Researcher: The target is an EthD domain-containing protein.

Target sequence: MTNLELKDPKVSAPNSSSDGKIGQGLLKRRAGTSHEAFRQYYIEHHGPVALPWCFAMNVKYYAQIHKPLRWANDAVREKYSQTTDLEQWDAVAKMLFPINFDFAEWFASSSVGKRYFQDVILPDERRFLLSNAMEHLQGVDAGSVVGDRVVLIADGKAAVDFQQWEKLFDATE

Starting minibinder sequence: MEITISFGPMKLDGENYSKIFITREDEDGNKSILFFASVLVDNDDEEKKLYEKLEEKVKELYPEFKVRIKPFEN

All structures and outcomes discussed here are computed predictions, not laboratory measurements.

What does L50Y do in the binder's first helix?

Modeller: It is predicted to leave binding about the same. Tyrosine rests against target M134 just as leucine does. Binder V39 and L54 gain contacts with target A133 and M134, respectively, without a clear benefit, so the starting design remains the template.

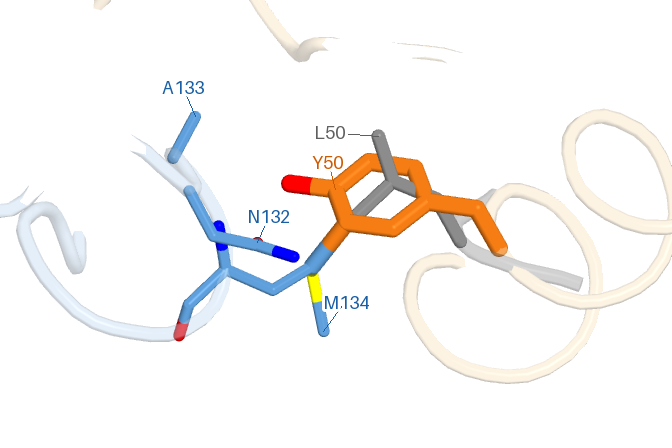
L50Y beside target A133 and M134, with the old side chain in gray, the new one in orange and target residues in blue. These views use one predicted model apiece and draw its polar contacts as dashes; the text counts only contacts that most of the models share.

Researcher: What about R24Q, in the second strand?

Modeller: That mutation is expected to reduce affinity. Binder R24 has no consistent target contact in this template, yet the glutamine variant cannot be placed reliably on the target. The contacts do not explain why. Arginine stays.

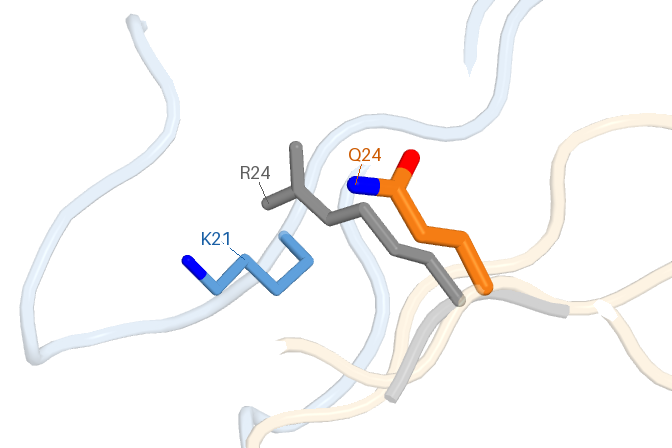
R24Q shown with target K21.

Researcher: And K19M, on the same strand?

Modeller: This variant is predicted to bind more tightly and becomes the template. Lysine lies against target F117, while methionine touches both F117 and F103. An uncharged, flexible side chain probably suits these aromatic neighbours better than one ending in a positive charge.

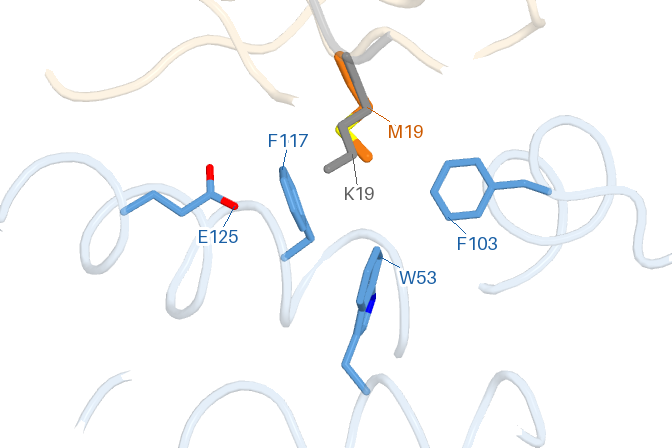
K19M among target W53, F103, F117 and E125.

Researcher: How does T23E fare, further along that strand?

Modeller: It is predicted to weaken binding and is dropped. Threonine has no steady partner, whereas glutamate forms a salt bridge with target K21. However, binder K31 loses its backbone hydrogen bonds to target N100, and binder R24 now sits near both the oppositely charged D141 and the like-charged K79 of the target. The new ion pairs may not repay that rearrangement.

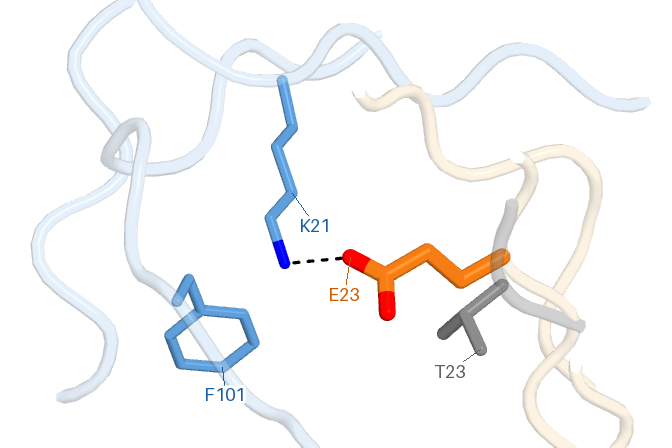
T23E beside target K21 and F101.

Researcher: What happens with K57A, in the first helix?

Modeller: Affinity is expected to fall, so lysine stays. Binder K57 hydrogen-bonds to target Q138, which alanine's methyl group cannot do, and the variant has no dependable bound arrangement. That polar link may help position the helix.

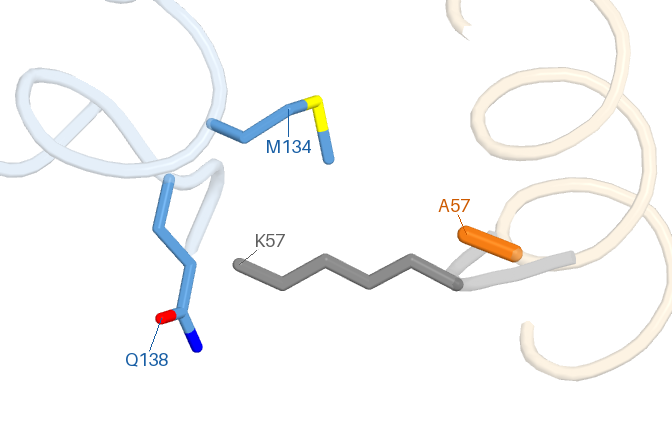
K57A near target M134 and Q138.

Researcher: And F35L, in the third strand?

Modeller: Weaker binding is predicted, and the template is unchanged. Phenylalanine covers target G25, L137, Q138 and G139. Leucine no longer reaches the glycines, and neighbouring binder L34 loses its backbone hydrogen bond with target Q24. Glycines leave the backbone exposed, a surface that a flat ring may cover better than a branched chain.

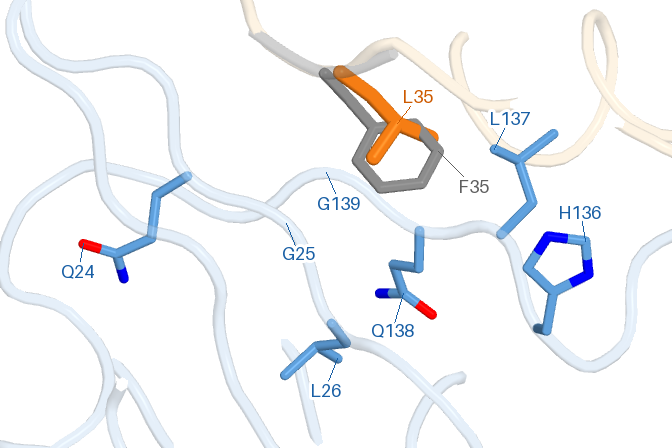
F35L with target Q24, G25, L137, Q138 and G139.

Researcher: What does F72I do in the loop near the binder's C-terminus?

Modeller: Predicted affinity is essentially unchanged, and phenylalanine is retained. The ring touches target A104 and F107, while isoleucine meets A108 instead. Binder M19 and F21 pick up contact with target F107, which may compensate.

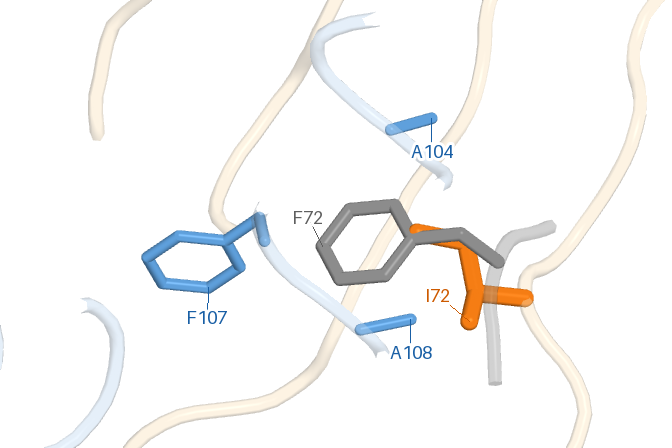
F72I beside target A104, F107 and A108.

Researcher: How about M10L, in the first strand?

Modeller: It is predicted to strengthen binding greatly, making this the new template. Leucine keeps methionine's contacts with target F107, F117, Q118 and L122 and adds K114. Nearby, binder M19 trades target F103 for W53 and F107, and binder F21 also reaches F107. The branched, less flexible leucine may help this whole hydrophobic cluster settle together.

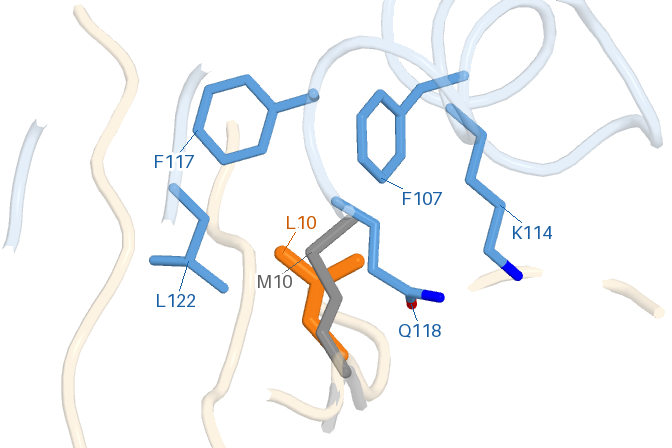
M10L among target F107, K114, F117, Q118 and L122.

Researcher: What follows from A37K, in the third strand?

Modeller: It is expected to reduce affinity sharply and is discarded. Alanine sits against target L137, and with lysine no reliable complex emerges. A long, charged side chain probably fits poorly where a methyl group meets a hydrophobic surface, though size and charge cannot be separated here.

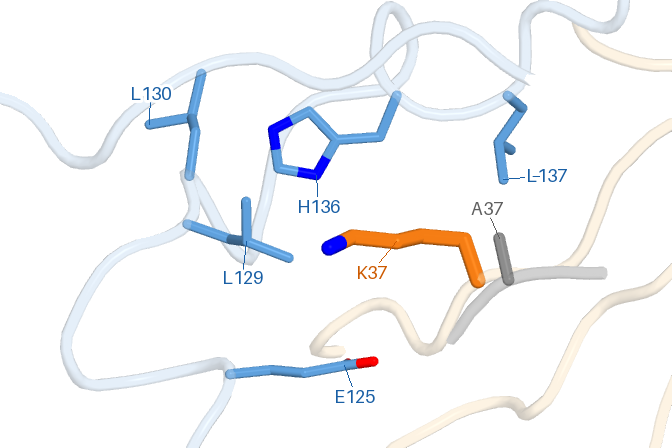
A37K with target E125, L129, L130, H136 and L137.

Researcher: And L12Y, in the first strand?

Modeller: This is expected to enhance affinity, and it joins the template. Tyrosine preserves leucine's contacts with target L122 and P123 and extends to R126. An aromatic ring with a polar tip plausibly suits a spot where hydrophobic residues border an arginine.

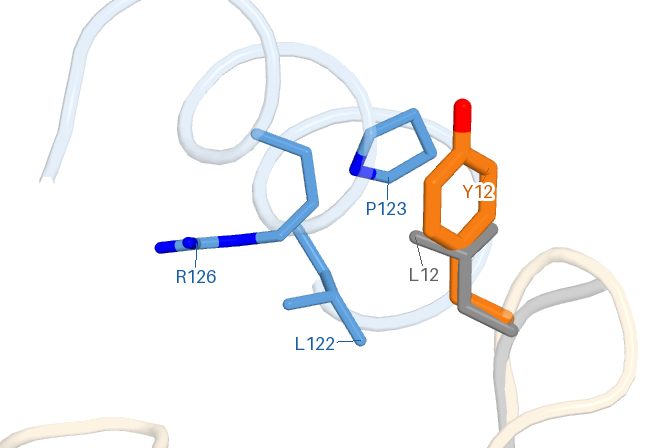
L12Y beside target L122, P123 and R126.

Researcher: What does T23E do on this template?

Modeller: Here it is predicted to weaken binding severely, so threonine stays. Glutamate again makes a salt bridge to target K21 that threonine cannot, and binder R24 again approaches target K79 and D141. Meanwhile binder L10, M19 and F21 lose target K114, W53 and A104, respectively. The ion pairs seem to come at the expense of packing.

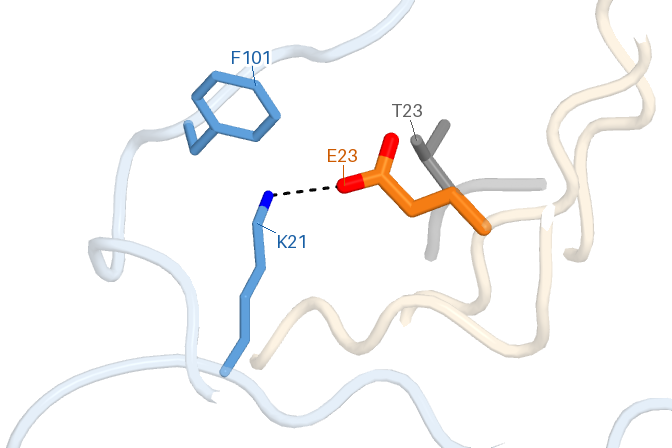
T23E shown with target K21 and F101.

Researcher: What about F35M, back in the third strand?

Modeller: The variant is predicted to bind much more weakly and is set aside. Methionine touches target L137, Q138 and G139, just as phenylalanine does in this template, so the contacts do not explain the loss. The ring's shape and rigidity may be what matters.

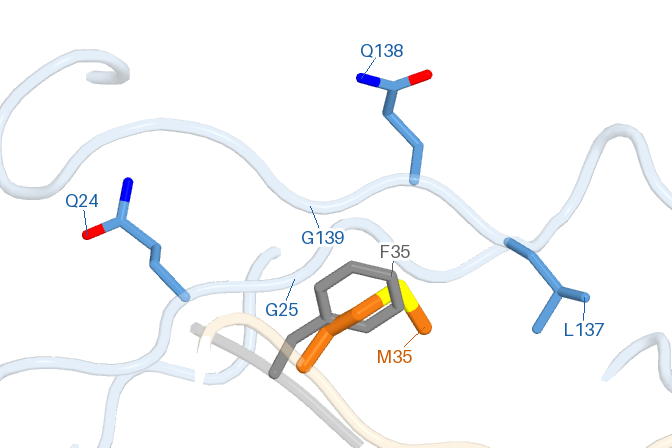
F35M near target L137, Q138 and G139.

Researcher: And G8F, in the first strand?

Modeller: Lower affinity is expected, and glycine is kept. It has no stable target contact, whereas phenylalanine reaches target F107, A108 and K114. But binder L10 loses target K114, binder M19 loses W53, and binder F72 loses F107. The added ring appears to compete with side chains already using that surface.

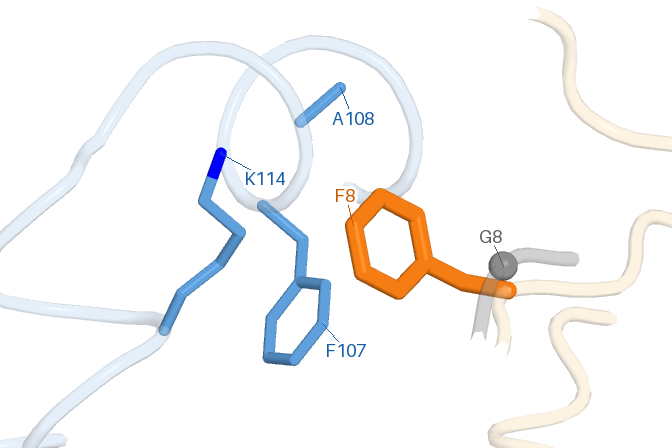
G8F beside target F107, A108 and K114.

Researcher: How does N30E fare, early in the third strand?

Modeller: It is predicted to weaken binding and is not carried forward. Asparagine touches target I99 and N100 and hydrogen-bonds to the latter. Glutamate keeps I99 but exchanges N100 for a salt bridge with target K21, while binder M19 loses target W53. The neutral amide probably suits this target loop better.

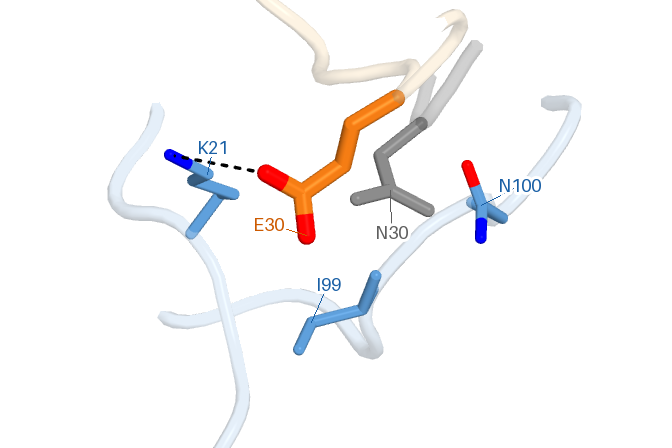
N30E with target K21, I99 and N100.

Researcher: What does F35K do on that strand?

Modeller: A large drop in affinity is predicted, so phenylalanine remains. In place of the ring's packing against target L137, Q138 and G139, there is no trustworthy binding mode at all. Lysine lacks the flat face and probably adds the cost of partly burying a charge.

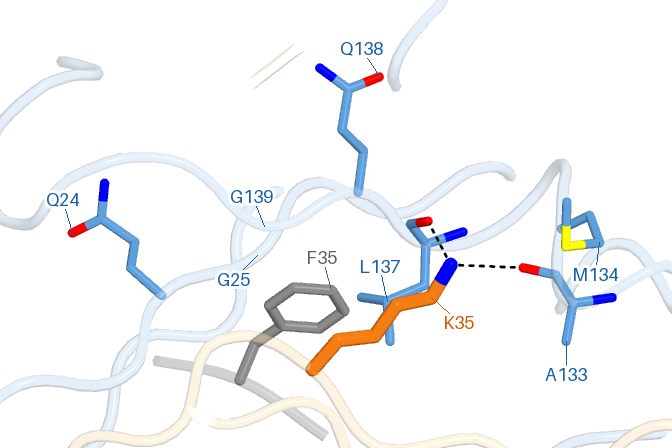
F35K near target G25, L137, Q138 and G139.

Researcher: And F21L, in the second strand?

Modeller: It is expected to reduce affinity substantially, and the template stands. Phenylalanine spans target F103, A104 and F107, but leucine holds only F103. Binder L10 and M19 also lose target K114 and W53, respectively. Binder F36 gains target F103 and F117, apparently too little to replace the ring's reach.

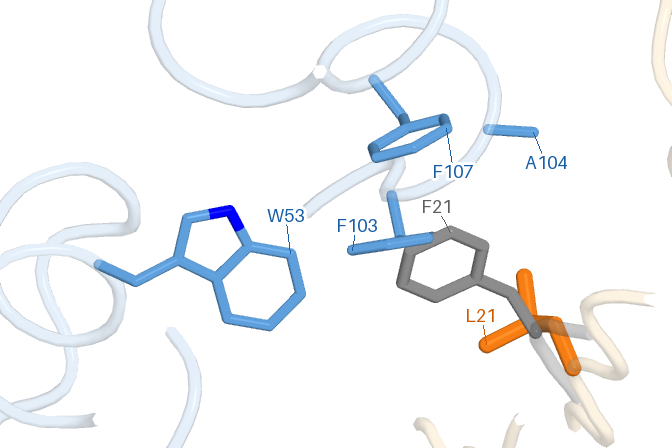
F21L among target W53, F103, A104 and F107.

Researcher: What about M19F, on the same strand?

Modeller: Much weaker binding is predicted, so methionine stays. It touches target W53, F107 and F117, whereas phenylalanine touches F103 and F117. Binder L10 and F21 both lose target F107, and L10 also loses target K114. Taken with the lysine comparison, this suggests the position needs a hydrophobic chain flexible enough to fit between rings.

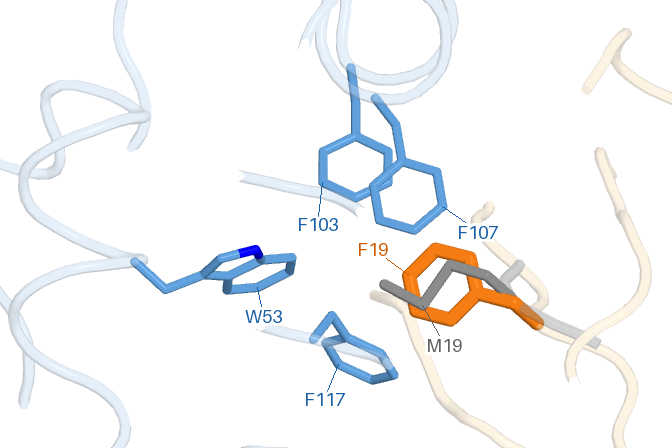
M19F among target W53, F103, F107 and F117.

Researcher: Which design comes out best overall?

Modeller: M10L+L12Y+K19M, which has a confidently modelled interface and is predicted to bind far more tightly than the start.

Final sequence: MEITISFGPLKYDGENYSMIFITREDEDGNKSILFFASVLVDNDDEEKKLYEKLEEKVKELYPEFKVRIKPFEN

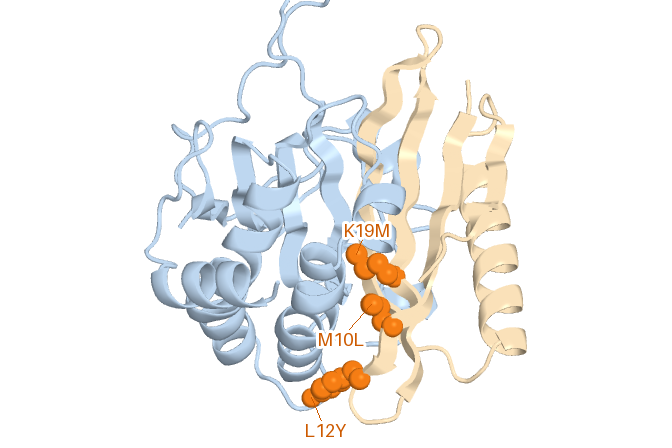
The final complex, with the target in pale blue, the binder in pale orange and the M10L+L12Y+K19M side chains as orange spheres.

Researcher: What does this target want from a binder?

Modeller: The predictions favor closely fitted hydrophobic side chains against the target's helical surface around W53, F107, F117 and L122. On the binder, that means leucine at 10, flexible methionine at 19 and phenylalanine at 21, with tyrosine at 12 reaching target R126.

In the binder's third strand, they favor a flat ring at 35 and a small alanine at 37, both against target L137. Binder I33 and F36 also pack around target F97, and the backbones of binder K31 and L34 pair with target N100 and Q24, although no variant probes those positions. Binder N30 and K57 are worth keeping as hydrogen-bond partners for target N100 and Q138, and so is R24, for unclear reasons. Binder positions 50 and 72 tolerate the hydrophobic replacements tried.

The predictions disfavor lysine at binder positions 19, 35 or 37, phenylalanine at 8 or 19, and removing the rings at 21 or 35. They also disfavor glutamate at 23 or 30, where a salt bridge to target K21 comes with the loss of existing hydrogen bonds or packing.